A binder for this site on a thioredoxin domain-containing protein from Planctomycetaceae faces mixed chemistry: a proline-rich loop leads into a helix where oily side chains sit beside acidic ones.

Target: MNTLIPATLVLSLSLAPAQSVEVPALPENVIQLFKMEEDVSRHQLLLFTASWCPACVQMKNKEFPALKRQNWEISESESSHIRIIDVDQHAALTQKFNVQSLPTLILMVDGKEVSRSGSLNAYSIAEMFYNGK

Starting nanobody: EVQLVESGGRLVRTGGSLRLSCAASGYTFGATLTGWFRQAPGKEREVVAAITNLRDRTWYADSVKGRFTISRDNAKNTVYLQMNSLKPEDTAVYYCARIDFDYSGGDDLSYTIYWGQGTQVTVSS

Modelled complex:
């Protein structure tokens, strides 16, 4: 059964400039910009530490949880973001890098030392890791 | 939660200059991009400039190269867009955005874009 629909009010439609939002495709060069920023395969922090070092224990307890929540690997692994090097177990490495105080963080890029620091907060550790200049 | 607040959009004459600001809340420990996008009426939203958060690497669309400069002040967690030699075709709503990337299919990179509210830039003849 067909029913006639009466003529109805003409509706004004107003579109604000930003109403039709879609997720834009990013240019390949923008994606490559991110890939260059996130290439960490050439970056590693070495953390020289000891169990008897109170400042080392404090930095690990205070700062590392925030990094771990952001999926940083902090371990004795040679592939970690931060490689833990206990100076009592790695005397040759400690001597090679001329480590004279603890804690010592060393940024390695392509197997070469780029910079070093003492204790840092989580923000500064991340800045150091990604800023391999 | 990511929050981005743009400011600085207004009416300017052709050939004029304007600086947009994007204040961000929160901090991430990884690499990200901040971009300025624009959307003119009836057009798709397009990226015009981008900057990396760690090494300040930049990119510009060809339409704005040499006229626009993106910069960052890490201490204020703020990204700027300096717009010079403005043209009527630069008229748009400008959005600050944070672009978070994720490897969700092996080597395939996906992204999520967190948008600000937008600020209107109008360039009069």
């Amino acid at each position: 059964m067909n029913t006639l629909i009466p003529a109805t009010l003409v509706l004004s439609l107003s579109l604000a400039p930003a109403q039709s939002v879609e997720v834009p495709a990013l240019p390949e060069n923008v994606i490559q910009l991110f890939k260059m920023e996130e290439d960490v395969s050439r970056h590693q922090l070495l953390l020289f530490t000891a169990s008897w070092c109170p400042a080392c224990v404090q930095m690990k307890n205070k700062e590392f949880p925030a990094l771990k929540r952001q999926n940083w690997e902090i371990s004795e692994s040679e592939s970690s973001h931060i490689r833990i090097i206990d100076v009592d177990q790695h005397a040759a490495l400690t001597q090679k890098f001329n480590v004279q105080s603890l804690p010592t963080l060393i940024l390695m890029v392509d197997g070469k030392e780029v910079s070093r620091s003492g204790s840092l907060n989580a923000y500064s550790i991340a800045e150091m890791f990604y800023n391999g200049k | 939660e990511v929050q981005l607040v743009e400011s600085g959009g207004r009416l300017v004459r052709t050939g004029g200059s304007l600086r947009l600001s994007c204040a961000a809340s929160g901090y991430t420990f990884g690499a990200t991009l901040t971009g300025w996008f624009r959307q003119a009426p009836g057009k798709e939203r397009e990226v015009v400039a981008a900057i990396t958060n760690l090494r300040d690497r930049t990119w510009y669309a060809d339409s704005v190269k040499g006229r626009f400069t993106i910069s960052r002040d890490n201490a204020k967690n703020t990204v700027y867009l300096q717009m010079n030699s403005l043209k009527p075709e630069d008229t748009a709503v400008y959005y600050c955005a944070r672009i978070d990337f994720d490897y969700s299919g092996g080597d395939d990179l996906s992204y999520t874009i967190y948008w600000g509210q937008g600020t209107q830039v109008t360039v009069s003849s």

Structures and binding outcomes here are predictions, with no experiments behind them. Numbering is sequential along each chain. Every swap is in the nanobody, and each round starts from, and is compared with, the best design so far.

## Round 1

Problem: What do L33A, N53S and D108L do? In CDR1, L33 touches target V30, L33 and F34; CDR2's N53 grazes target E37; CDR3's D108 has no steady partner.

Solution: Predicted affinity increases, and all three are kept. The binder shifts, losing some CDR1 contacts. A33 retains only target F34, S53 still grazes target E37, and L108 reaches target I31. The new hydrophobic contact may help, though no swap is tested alone.

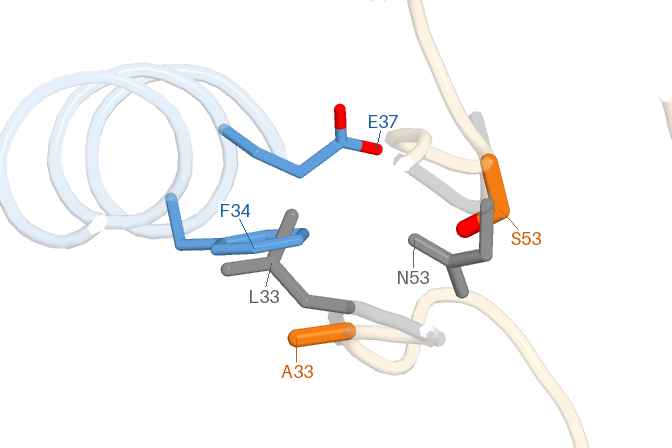
L33A and N53S near target F34 and E37, with old side chains gray, new ones orange and the target blue. In every panel, a dashed line is a polar contact in that particular model; the discussion ignores those that don't recur across predictions.

## Round 2

Problem: How do T52E, F101W and G105L fare? CDR2's T52 touches target L33 and F34 and hydrogen-bonds to target E37. In CDR3, F101 meets target L26 and F34, while G105 brushes target Y130.

Solution: A large predicted loss follows, with no reliable pose. Repulsion between E52 and target E37 is one plausible cause.

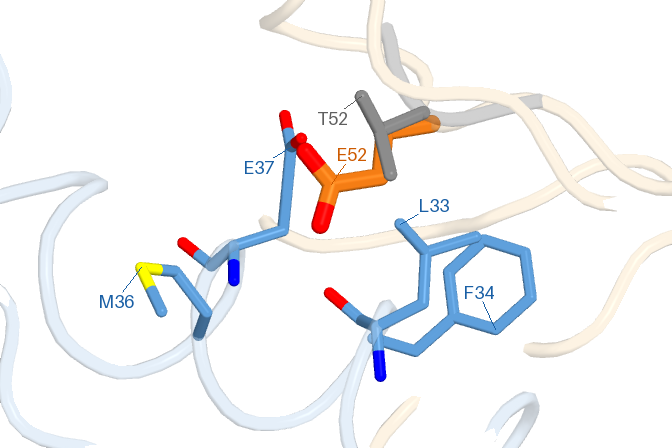
T52E overlaid on the earlier pose, beside target L33, F34, M36 and E37.

## Round 3

Problem: What about Y103F and S104R in CDR3? Y103 touches target K35 and E38, hydrogen-bonding to the former's backbone; S104 makes no lasting contact.

Solution: The pair is computed to be favorable and carries forward. F103 gives up the hydrogen bond but adds target I31 and F34, while R104 only skims target K133. Without its hydroxyl, the ring probably settles better against this hydrophobic patch.

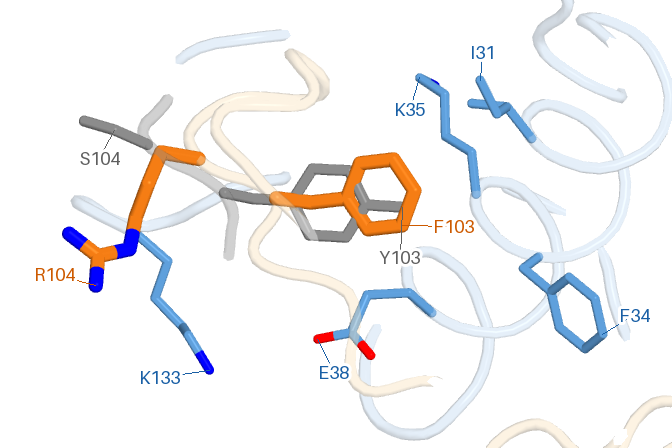
Y103F and S104R with target I31, F34, K35, E38 and K133.

## Round 4

Problem: What follows from R55T and Y111R? CDR2's R55 touches target M36 and V40 and salt-bridges target E73. CDR3's Y111 rests on target V23 and L26 and hydrogen-bonds to the backbone of target P24 and L26.

Solution: Predicted affinity is much lower. In a shifted pose, T55 makes only a backbone hydrogen bond to target E37, and R111 keeps the packing without the hydrogen bonds. Either set of lost interactions could matter.

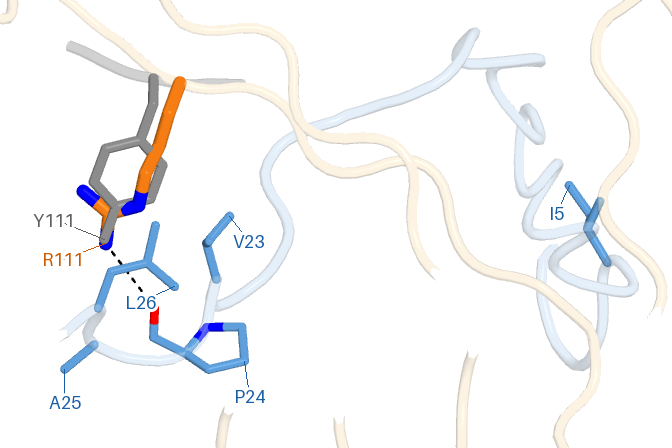
Y111R beside target V23, P24 and L26.

## Round 5

Problem: How do F103M and Y111I compare? F103 covers target I31, F34, K35 and E38; Y111 holds the target's V23–L26 loop.

Solution: Predicted affinity decreases sharply, and the binder cannot be placed confidently. Removing both aromatic rings may loosen its hold on helix and loop together.

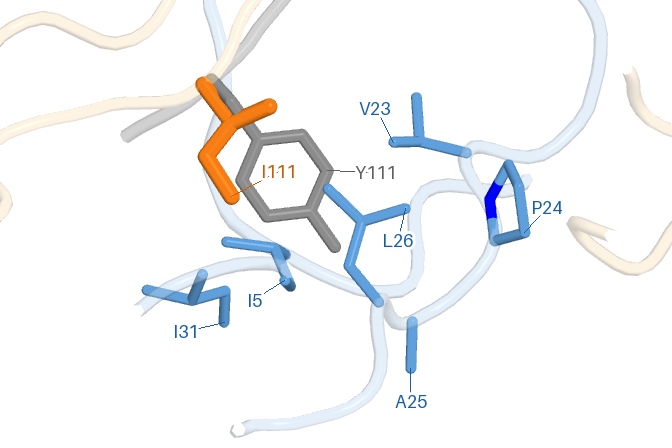
Y111I overlaid on the earlier pose, near target V23, P24 and L26.

## Round 6

Problem: What happens with S53L and W59S in CDR2? S53 now hydrogen-bonds to target E37 through backbone and side chain. W59 lies across target P27, N29 and V30, hydrogen-bonding to that asparagine.

Solution: This is a predicted loss. L53 keeps only the backbone bond, and S59 only the bond to target N29. New contacts near the target's N-terminus apparently cannot offset the missing ring and hydroxyl.

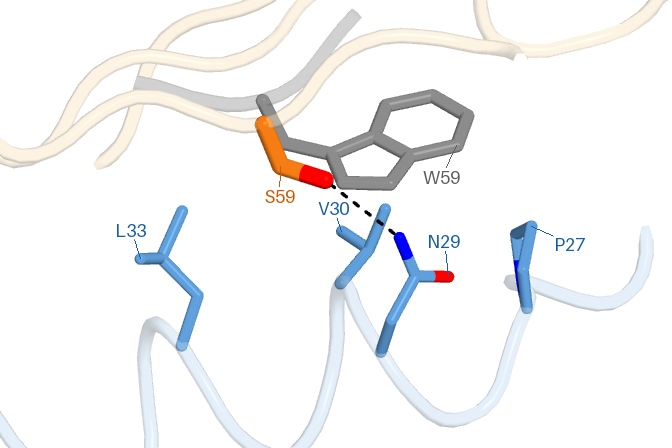
W59S with target P27, N29, V30 and L33.

## Round 7

Problem: Where do A50I and S53T in CDR2 lead? A50 touches target F34, and S53 bonds to target E37.

Solution: Predicted affinity is about unchanged, so neither is kept. I50 adds target V30, while T53 lacks the side-chain bond to target E37; these effects may cancel.

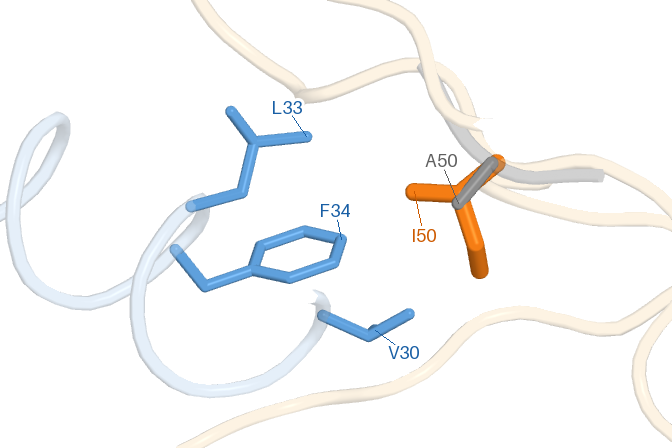
A50I beside target V30, L33 and F34.

## Round 8

Problem: What do T34M, L54R and F103Y bring? CDR1's T34 grazes target F34, CDR2's L54 touches target E37 and S41, and F103 covers target I31, F34, K35 and E38.

Solution: The trio is computed to be unfavorable. The pose moves, M34 stays marginal, and R54 salt-bridges target E37. Y103 gains hydrogen bonds to the target backbone but stops packing against target I31 and F34, possibly a poor exchange.

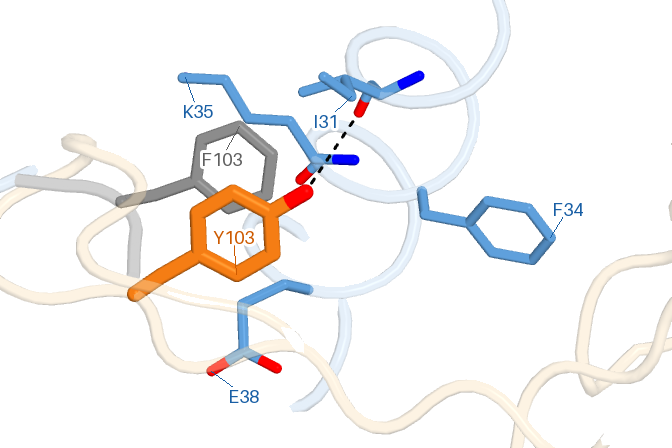
F103Y with target I31, F34, K35 and E38.

## Round 9

Problem: How about T52V and Y111D? T52 packs and hydrogen-bonds at the target helix, as Y111 does at the target loop.

Solution: The predicted loss is large, and no dependable pose emerges. Both swaps remove hydrogen-bonding hydroxyls, and aspartate probably suits the oily loop poorly.

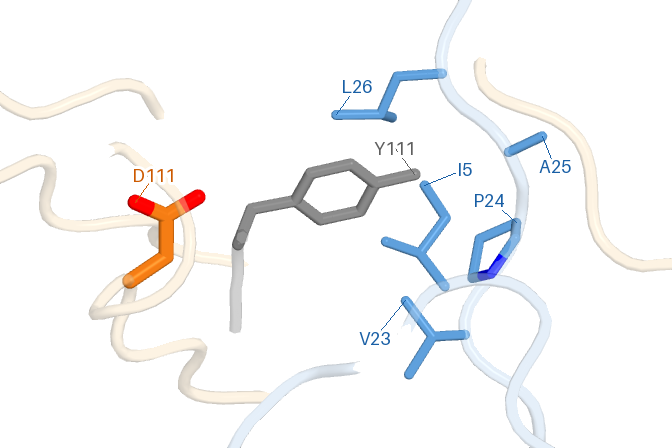
Y111D overlaid on the earlier pose, near target V23, P24 and L26.

## Round 10

Problem: What do L54R and F103Y do without T34M? Again, L54 meets target E37 and S41, and F103 spans the helix around target F34.

Solution: Predicted affinity is far lower. R54 makes only a backbone bond to target E37, Y103 again leaves target I31 and F34, and binder T52 and R55 lose polar contacts. Rounds 3 and 8 also hint that phenylalanine suits position 103. Why the loss is milder with M34 is unclear from its contacts.

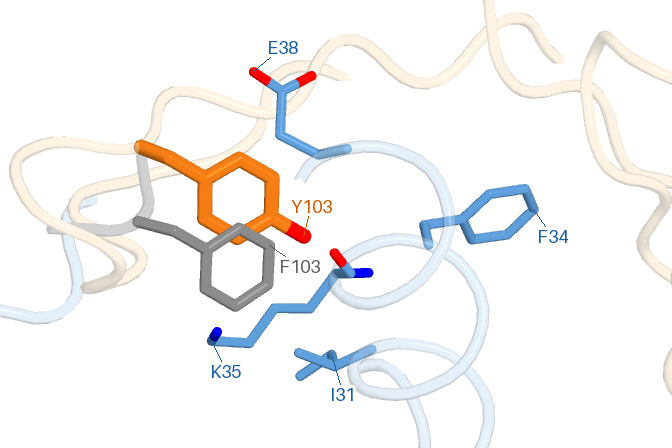
F103Y against target I31, F34, K35 and E38.

## Round 11

Problem: What comes of T34Q and R57K? T34 brushes target F34, and CDR2's R57 scarcely reaches target L33 and E73.

Solution: Predicted affinity decreases. Q34 remains peripheral and K57 settles against target L33. Binder F103 loses target I31, which may contribute.

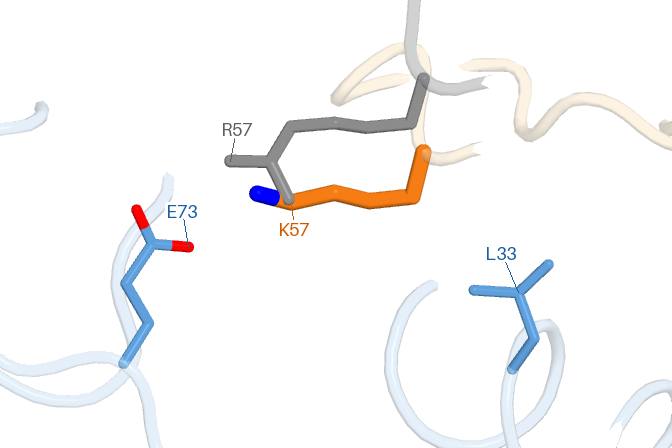
R57K near target L33 and E73.

## Round 12

Problem: How do R57S and D102E fare? R57 skims target L33 and E73; CDR3's D102 has no regular partner.

Solution: They give a predicted gain and are kept. S57 rests on target L33, E102 remains free of steady contacts, and binder R55 adds a backbone bond to target E37. Both new contacts also appear in round 11, so they do not explain the gain.

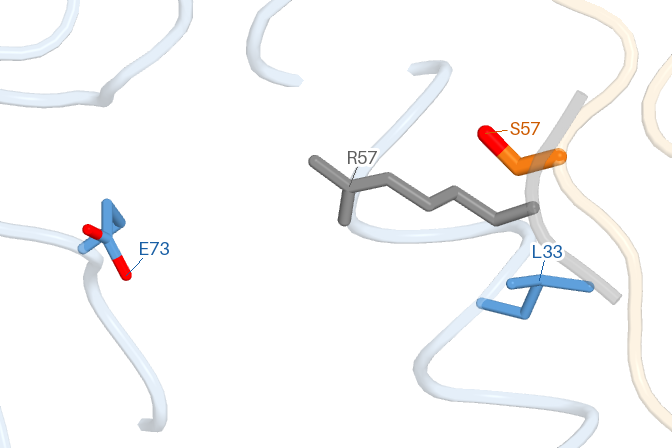
R57S near target L33 and E73.

## Round 13

Problem: What results from T52W and W59S? T52 sits against target L33, F34 and E37; W59 covers target P27, N29 and V30.

Solution: The pair is computed to be strongly unfavorable, leaving the pose uncertain. W52 probably crowds the helix, while S59 removes a broad packing surface.

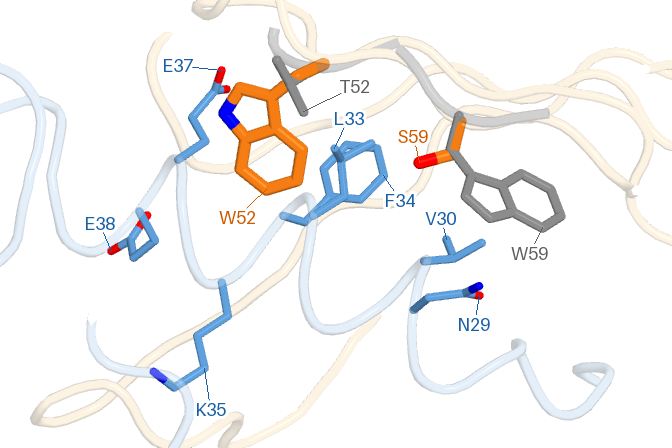
T52W and W59S overlaid on the earlier pose, near target N29, V30, L33, F34 and E37.

## Round 14

Problem: What about R55H and Y111E? R55's backbone bonds to target E37, and Y111 packs and bonds along the target loop.

Solution: Predicted affinity decreases steeply. H55 keeps its bond and adds target S79. E111 touches target P6 and L26 but loses target V23 and both hydrogen bonds, which may account for the drop.

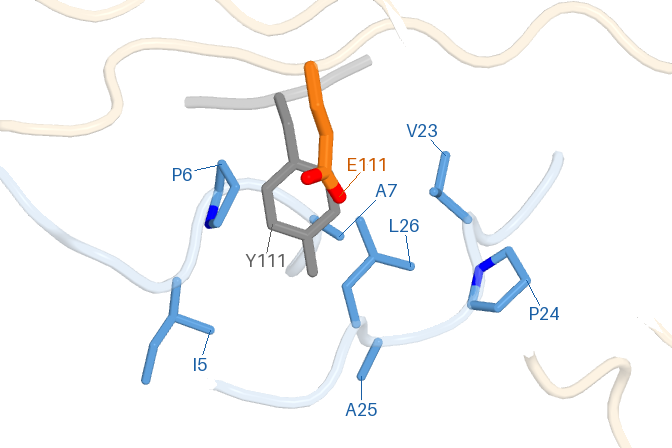
Y111E with target P6, V23, P24 and L26.

## Round 15

Problem: What do G105Y and T112Q in CDR3 do? G105 shares a backbone-to-backbone hydrogen bond with target K133; T112 has no stable contact.

Solution: Predicted affinity holds roughly level, and neither is adopted. The pose shifts; Y105 keeps the bond and lies against target Y130, G132 and K133, while Q112 stays unengaged. Packing on a possibly flexible chain end may add little.

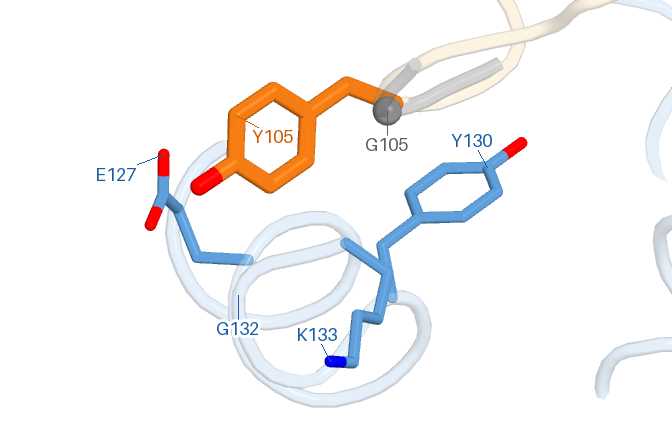
G105Y with target E127, Y130, G132 and K133.

## What the predictions favor

The best design overall comes from round 12 and carries L33A, N53S, R57S, D102E, Y103F, S104R and D108L. Its predicted affinity is far higher than the starting design's, with moderate confidence in the modelled interface.

Final nanobody: EVQLVESGGRLVRTGGSLRLSCAASGYTFGATATGWFRQAPGKEREVVAAITSLRDSTWYADSVKGRFTISRDNAKNTVYLQMNSLKPEDTAVYYCARIDFEFRGGDLLSYTIYWGQGTQVTVSS

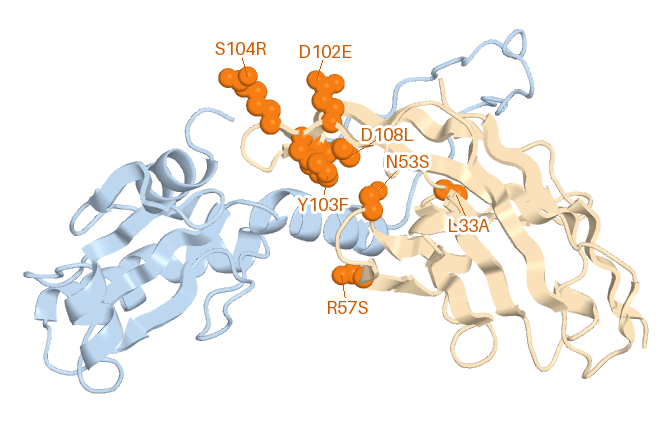
The final complex, with the target pale blue, the binder pale orange and changed side chains as orange spheres.

The predictions favor aromatic binder residues over the target's hydrophobic stretch: F101 and F103 around target I31 and F34, W59 over target P27 and V30, and Y111 both packing on the loop and bonding to its backbone. At target E37, they favor small, polar side chains at binder positions 52 and 53, supported by CDR2 backbone hydrogen bonds.

Because the swaps come in groups, each preference is an inference. The predictions argue against bulk or charge at binder position 52, tyrosine at 103, and removing the rings at 59 or 111.